How does a small protein hold a surface that is oily in one place and charged in the next? That is the problem posed by this target, a YwqK family antitoxin from Emticicia (possibly one domain of it). Oily side chains need to be covered by other oily ones, while charged and polar groups, and exposed backbone, need partners of their own. The binder has 75 residues with which to do both. Structures and outcomes alike are computed, not measured: what each mutation does is inferred from how a structure prediction model judges the interface.

The target sequence is: MRLLIIFIIICLNWGCKKEQKIEIIWQTLANGEKKPMGVLIDRKKNGLWIEYYDNGKTGIIKSYRNNLLNGPSIVYSLNGRLTHVTNYLDSTYHGEYILYSCDTTCINIKGYYKHGKPVGIWDFYPQCDCRLSRKIDYGADGNKNDTLIDNHLEPILMNGDKIMEELEKSRKN

The binder starts as: MVTAEWLADNTIRLTFSDGKVVDLEFDPDDISPVDAPERPAPDSDGEAVFVQSPYTGNLYMHARRNGKLYRIRIR

Folding the sequences together gives this model.
Amino acid sequence: MRLLIIFIIICLNWGCKKEQKIEIIWQTLANGEKKPMGVLIDRKKNGLWIEYYDNGKTGIIKSYRNNLLNGPSIVYSLNGRLTHVTNYLDSTYHGEYILYSCDTTCINIKGYYKHGKPVGIWDFYPQCDCRLSRKIDYGADGNKNDTLIDNHLEPILMNGDKIMEELEKSRKN
Amino acid sequence: MVTAEWLADNTIRLTFSDGKVVDLEFDPDDISPVDAPERPAPDSDGEAVFVQSPYTGNLYMHARRNGKLYRIRIR
Repeated sequence: MRLLIIFIIICLNWGCKKEQKIEIIWQTLANGEKKPMGVLIDRKKNGLWIEYYDNGKTGIIKSYRNNLLNGPSIVYSLNGRLTHVTNYLDSTYHGEYILYSCDTTCINIKGYYKHGKPVGIWDFYPQCDCRLSRKIDYGADGNKNDTLIDNHLEPILMNGDKIMEELEKSRKN
Repeated sequence: MVTAEWLADNTIRLTFSDGKVVDLEFDPDDISPVDAPERPAPDSDGEAVFVQSPYTGNLYMHARRNGKLYRIRIR
């Protein structure tokens, strides 16, 4: 009985530490190629996780801690251009937020989050124009919503006949 | 209403209300994912919305793939 109790205590202190399980997760591309996405530690996402386009290029990099987004998330275009940077604290927006525009390096949106709330100065640009169209001050703690600049114009909804006409122009080269 | 079916990362099949079908192949540099709400936007996969920028005159398509919103420059 004392030897069994000593064995159980030794097992509880030495052998009851659960062996850490590390698994590599793979994405299968359309051509059948497999690429590593990231690792599970004890069945939870940890570290960098990569999602790929069908051409095998990196689409999205996410930072995880025990299944929660923690740190930067980075999005790339099909040609590898940086399109989006988001920062997280335990799956909540926290830190710098940058959305880049179109086929250029122009900024579309730049701002900052604190615990999921927009804070400070946010700048908004029209797509592909690199001109500031809207600036909002949310205050240091997100308790304001003061529009400082507003040159925003609404997008013009296109009808079917005009869309078809424009698509024909696009294909004539 | 225009319906959309993604054939590849850079190719969308558009079906118009009169039944015409167009397979649109766009430049990979002309597509960007969008996290901020873009308006107007389609409610679901299988729809596309077309808008013109009042700033540049450029024509854009908004479409969803697996719930994620994309903005595609057409011209």

What happens when two polar residues on the binder's strands turn oily, S32->I on strand 4 and N58->I on strand 6?

The pair is predicted to improve binding, so both mutations join the parent sequence. The reason is hard to read. The starting design has no pose the model trusts, so there are no old contacts to compare. In the new model I32 only grazes the target's R81, S101 and Q127, and I58 has no lasting contact. The contacts don't account for the gain.

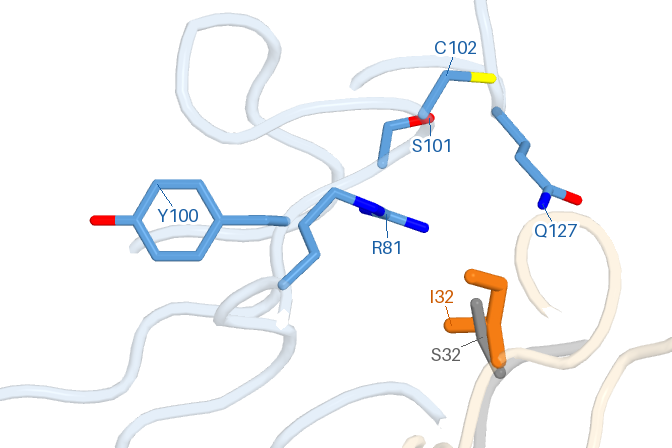
S32->I in close-up, with the old side chain gray, the new one orange and target residues R81, Y100, S101, C102 and Q127 blue. Here and below, any dashes link polar atoms that lie close in one sampled model; the text follows the consensus of the predictions, so the two can differ.

Now take P33->M on strand 4, P40->Y in a loop and S53->D on strand 5. How does the interface respond?

Binding is predicted to strengthen greatly, and all three mutations are kept. P33 touches the target's V75 and T83; M33 instead covers E51, Y53, G59 and I60, and its backbone hydrogen-bonds to Y53. Y40 keeps P40's contact with P155 and adds L157. D53, where serine had no steady partner, hydrogen-bonds through its side chain to the backbone of Q127. Nearby, P28 gains backbone hydrogen bonds with L78 and N79. Larger side chains at 33 and 40 probably cover more oily surface, but the three shares can't be separated.

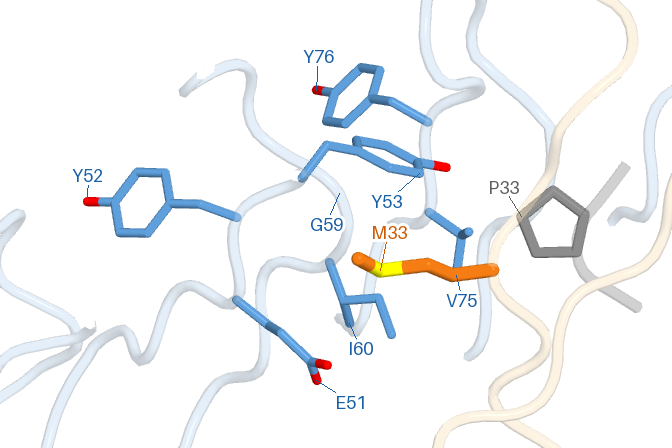
P33->M in close-up, beside target residues E51, Y52, Y53, G59, I60, V75 and Y76.

Position 52, on strand 5, lies near the target's acidic E166. What if Q52->R is combined with Y40->M in the loop?

This round is predicted to weaken binding severely, and the parent sequence stays as it was. R52 does form a salt bridge with E166, replacing glutamine's hydrogen bond, and keeps its backbone pairing with I156 and its packing on M158. M40, however, holds P155 but loses L157. Contacts from D53 to Q127 and from L59 to M158 disappear too. The new salt bridge apparently doesn't make up for the rest, though which mutation does the harm is unclear.

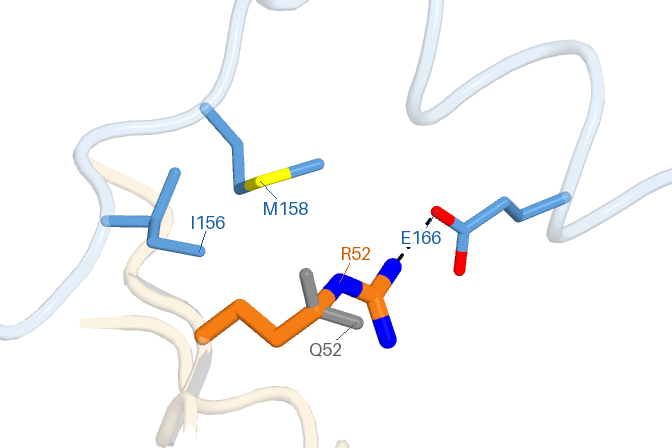
Q52->R in close-up, beside target residues I156, M158 and E166.

What do three more polar side chains do: I32->D on strand 4, D53->S on strand 5 and Y55->S in the loop that follows?

They are predicted to impair binding severely, so none is kept. Y55 lies against P126, S133, N151, H152 and L153 and hydrogen-bonds to the backbone of N151 and L153; S55 has only a hydrogen bond to D129. S53 loses the hydrogen bond to Q127's backbone and merely brushes P126 and Q127. D32 still touches S77 and T83, as I32 does. Losing the broad aromatic ring at 55 is a likely part of the damage, but the round doesn't isolate it.

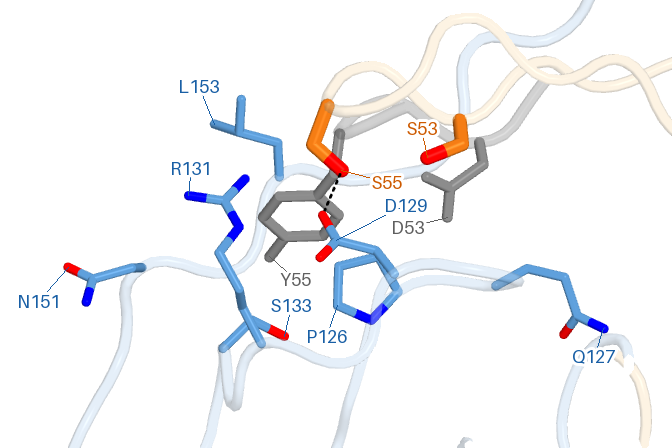
Y55->S and D53->S in close-up, beside target residues P126, Q127, D129, R131, S133, N151 and L153.

Can one positive charge stand in for another? The test is R65->K on strand 6 with K68->R on strand 7.

The exchange is predicted to improve binding, and both mutations enter the parent sequence. K65 keeps the salt bridge to the target's D54, and R68 keeps the one to E51. Yet R68 loses some packing on E51 and lies near the like-charged K62, while Q52 loses its hydrogen bond to E166. Preserved charge fits the preserved salt bridges, but the listed contacts don't show where the gain comes from.

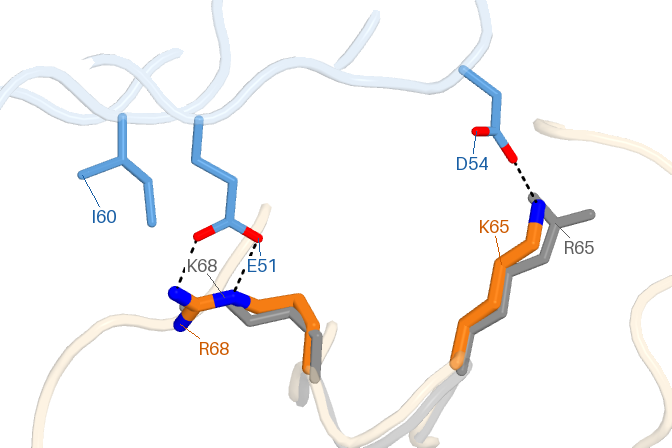
K68->R and R65->K in close-up, beside target residues E51, D54 and I60.

How does the parent sequence take F16->R on strand 2, R39->I in a loop and P54->A in another loop?

It is predicted to bind less well, and the three are dropped. F16 packs on I163 and M164; R16 keeps M164, touches D161 and gains salt bridges with E165 and E168. I39 gives up arginine's salt bridge with E154 and only skims P155. A54 keeps L153 and I156 but loses E154 and P155. The smaller alanine plausibly covers less, yet blame can't be divided among the three.

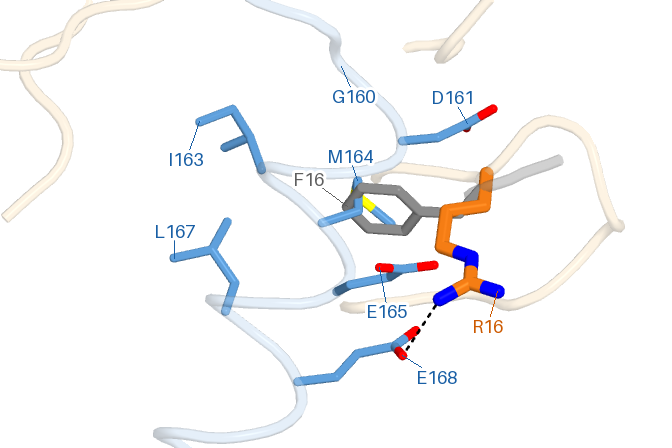
F16->R in close-up, beside target residues G160, D161, I163, M164, E165, L167 and E168.

Next come L24->R on strand 3 and I31->L on strand 4. One changes the chemistry and the other barely does. What follows?

Binding is predicted to weaken severely, and the parent sequence stands. L31 keeps both of isoleucine's contacts with L78, backbone pairing and packing. R24, where leucine had no steady partner, hydrogen-bonds to S170 but also lies against R171, and two positive charges side by side may be unfavorable. Elsewhere D29 loses S77, F50 loses its packing on M158, and D53 loses Q127's backbone. Why the loss is so large isn't clear from these contacts.

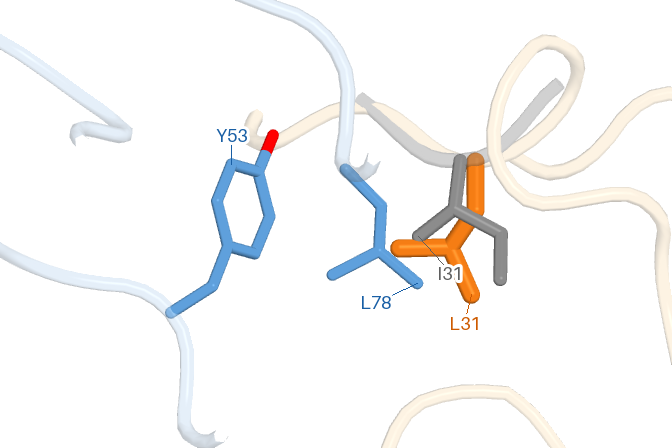
I31->L in close-up, beside target residues Y53 and L78.

Strand 5 gets two larger side chains of similar character: F50->W and D53->E. Does the target accommodate them?

The pair is predicted to impair binding severely, and neither is kept. W50 retains the backbone pairing with M158 and the packing on M158 and I163, and even adds G160. E53 has no steady contact at all, where D53 holds Q127. Glutamate carries the same charge on a longer chain, so length may matter here, although tryptophan's part remains untested alone.

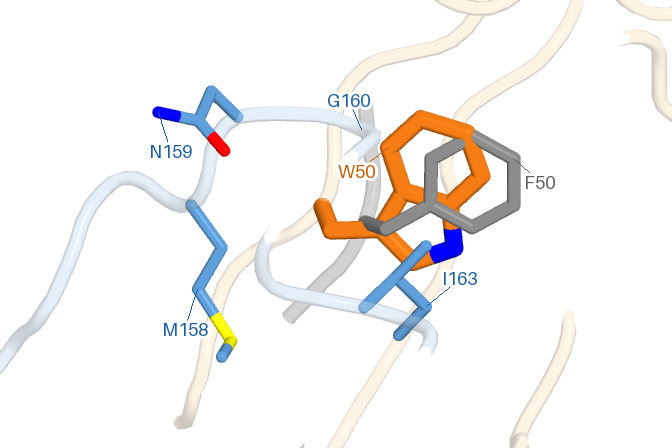
F50->W in close-up, beside target residues M158, N159, G160 and I163.

What if two aromatic rings are exchanged for smaller side chains, F16->V on strand 2 and Y70->H on strand 7?

The prediction is a severe loss of binding, and the parent sequence is unchanged. The model no longer settles on a pose it trusts, so the new contacts can't be read. What is at stake is known: F16 packs on I163 and M164, and Y70 on Y53. Valine may be too small to cover what phenylalanine covers, but the two changes are not separated.

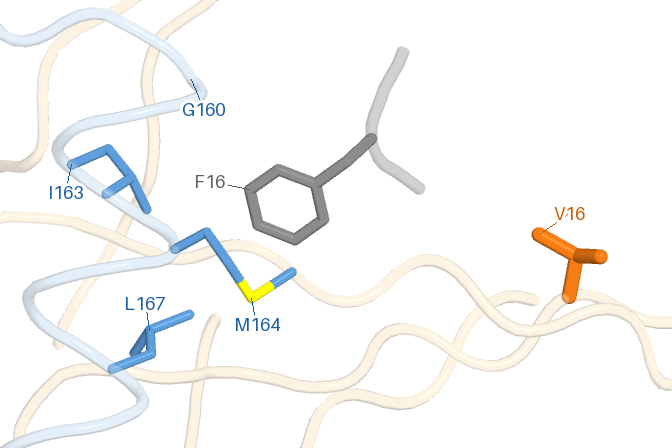
F16->V in close-up, with the variant laid onto the earlier design's pose, beside target residues G160, I163, M164 and L167.

Would a ring do better than a branched chain on strand 6? This round makes L59->F, along with R71->K on strand 7.

Together they are predicted to weaken binding, so leucine and arginine stay. F59 keeps M158, I163 and E166 and adds L167 and S170. K71 just grazes Q127, where arginine had no steady contact, and D53 loses its packing on Q127. More contact at 59 doesn't bring a better prediction, and the listed contacts don't say why.

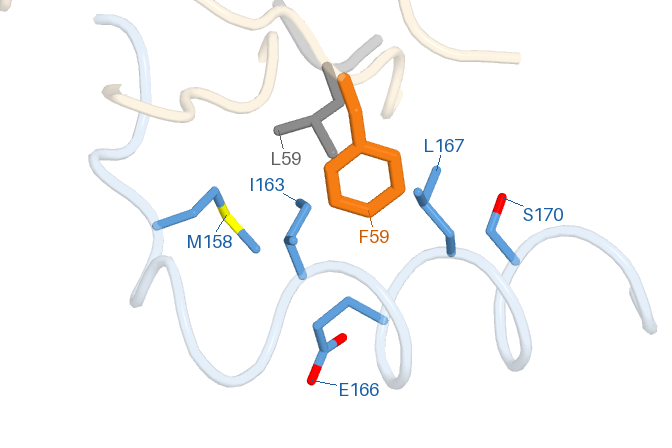
L59->F in close-up, beside target residues M158, I163, E166, L167 and S170.

How does the interface take three arginines at once: K20->R on strand 3, M33->R on strand 4 and Q52->R on strand 5?

It is predicted to suffer a severe loss of binding, and all three are discarded. R20 gains M164 and a salt bridge with E168; R52 gains one with E166. R33 touches I60 and V75 but gives up E51, Y53, G59 and the backbone hydrogen bond to Y53. Backbone hydrogen bonds from P28 and I31 to L78 go as well. Charge seems a poor replacement for methionine's oily chain, though the round doesn't prove it.

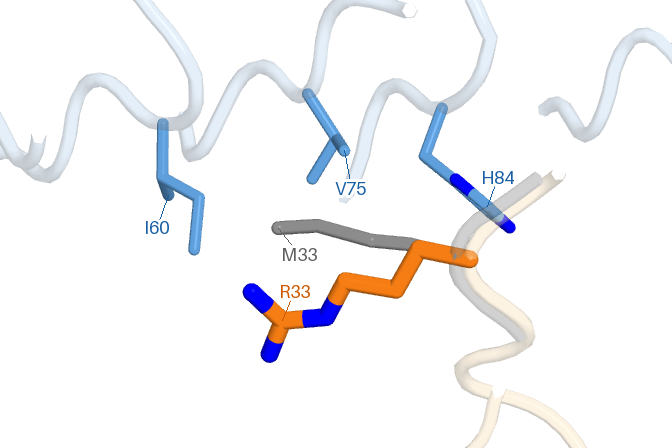
M33->R in close-up, with the old binder laid onto the new pose, beside target residues I60, V75 and H84.

Consider L14->M on strand 2, I32->E on strand 4 and Y40->N in the loop. What becomes of the contacts?

Binding is predicted to be severely impaired, and the parent sequence holds. M14 gains packing on M164. E32 trades packing on S77 and T83 for contact with V75 and a hydrogen bond to T83. N40 keeps L157 but loses P155, consistent with a smaller side chain than tyrosine's. D53 also loses Q127 entirely. No one mutation can be singled out.

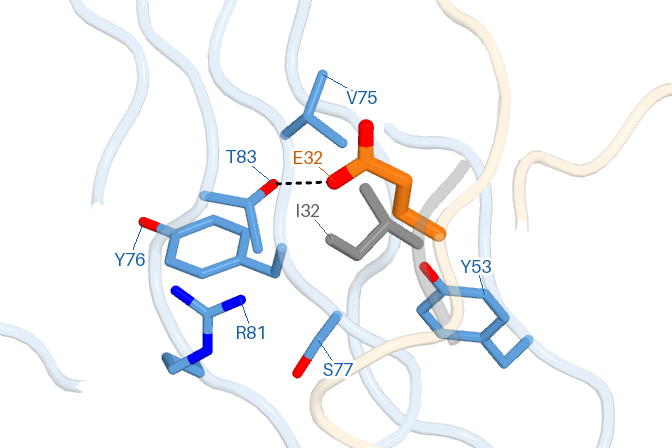
I32->E in close-up, beside target residues Y53, V75, Y76, S77, R81 and T83.

Can added aromatic surface help at the edges? Here V22->W on strand 3 joins D35->Y in a loop.

Both are rejected: the round is predicted to weaken binding severely. W22 leaves M164 for L167, E168 and R171. Y35 gains S73, V75 and Y88, including a hydrogen bond to Y88, and still touches I60 and K62, but an uncharged ring can't keep aspartate's salt bridge with K62. That loss may count, yet the contacts alone don't explain so large a drop.

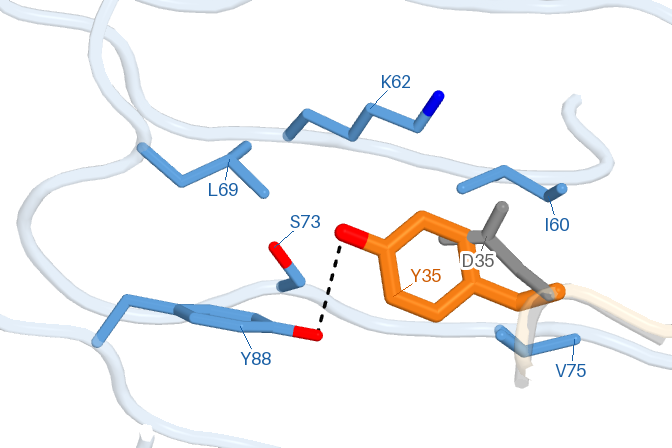
D35->Y in close-up, beside target residues I60, K62, L69, S73, V75 and Y88.

What do D29->Q in a loop and F50->L on strand 5 do to the parent sequence?

They are predicted to impair binding severely, and neither is retained. D29 hydrogen-bonds to S77, packs on N79 and R81, and hydrogen-bonds to R81 through its backbone; Q29 only brushes those three residues. L50 keeps the backbone pairing with M158 and the packing on I163, but no longer packs on M158, perhaps because it lacks the broad ring. D53 loses Q127 as well, and the two mutations share the result.

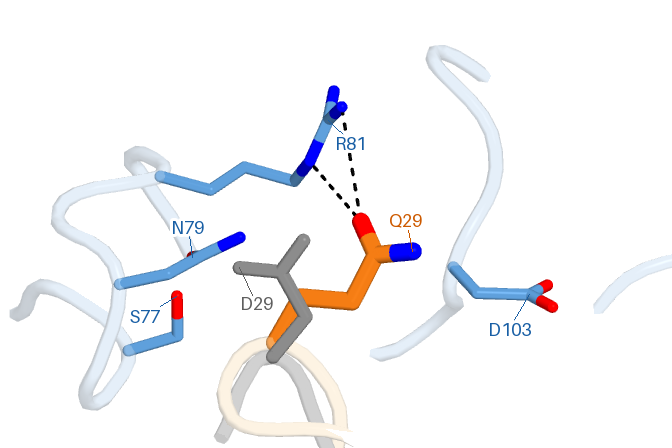
D29->Q in close-up, beside target residues S77, N79, R81 and D103.

How do M33->W on strand 4 and L59->R on strand 6 fare together?

Binding is predicted to weaken, and the parent sequence remains. W33 keeps every contact of M33, including the backbone hydrogen bond to Y53, and adds Y52. R59 keeps M158 and gains L167 and a hydrogen bond to S170, but loses I163 and E166. Placing a charge where an oily side chain met I163 is a plausible cost, though tryptophan isn't cleared.

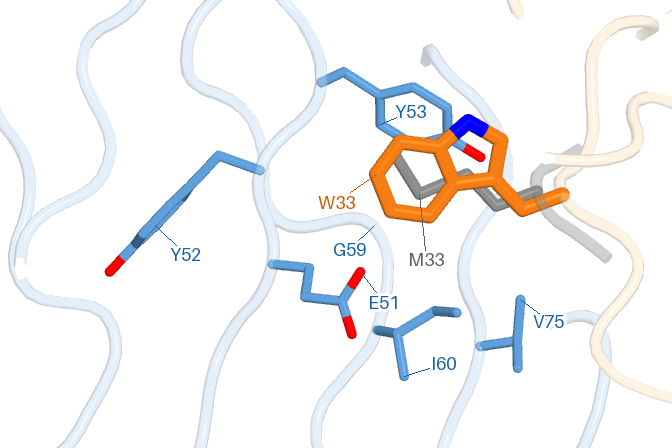
M33->W in close-up, beside target residues E51, Y52, Y53, G59, I60 and V75.

And what of two loop mutations, A36->S and P54->I?

They are predicted to weaken binding severely, and both are dropped. P54 packs on L153, E154, P155 and I156; I54 has no steady contact. S36 loses alanine's slight touch on H84 and Y93. R39's salt bridge with E154, Y40's contact with P155 and D53's hydrogen bond to Q127 vanish too. Isoleucine is oily as well, so oiliness alone doesn't seem to be enough at 54.

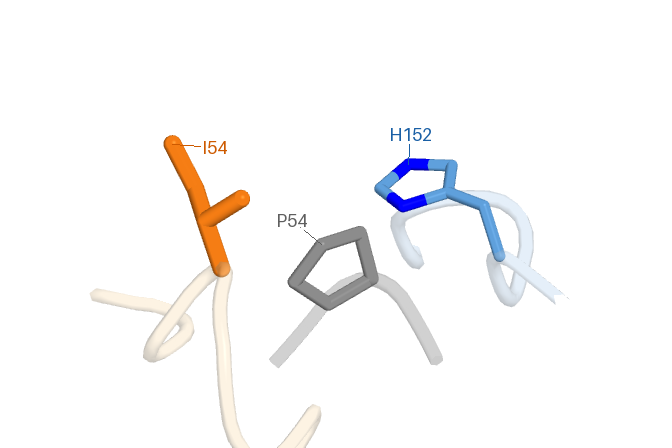
P54->I in close-up, with the old binder laid onto the new pose, beside target residue H152.

Which sequence comes out best? It is the parent sequence as R65->K/K68->R left it, carrying S32->I/N58->I/P33->M/P40->Y/S53->D as well. It is predicted to bind far better than the start, now with a pose the model trusts.

The best design is: MVTAEWLADNTIRLTFSDGKVVDLEFDPDDIIMVDAPERYAPDSDGEAVFVQDPYTGILYMHARKNGRLYRIRIR

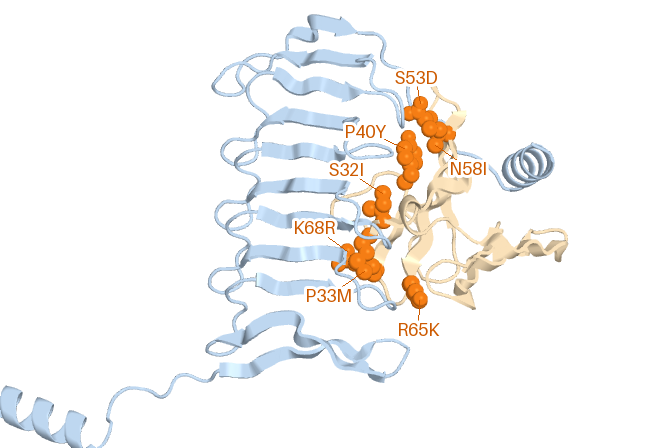
The whole final complex, with the target pale blue, the binder pale orange and the side chains that differ from the start shown as orange spheres.

So what does this target want from a binder? The predictions favor oily side chains facing its oily patches: F16 on I163 and M164, F50 on M158 and I163, L59 on M158 and I163, and M33 on I60. Y40 and Y55 supply rings in the loops, and P54 fits against L153 to I156. Polar partners belong at set places: D53 at Q127's backbone, D29 at S77, D35 at K62, R39 at E154, and a basic residue at 65 and 68 for D54 and E51. Backbone pairing from P28, I31, F50 and Q52 ties the strands and loops together.

What should be avoided? Every round with an acid at 32, an arginine at 52, or a replacement for D53 is predicted to do worse, as are those that change 16, 50, 54 or 59. Since all of these came with other mutations, they are cautions, not proofs. Extra contacts or a new salt bridge are not enough by themselves, as F59 and R52 show.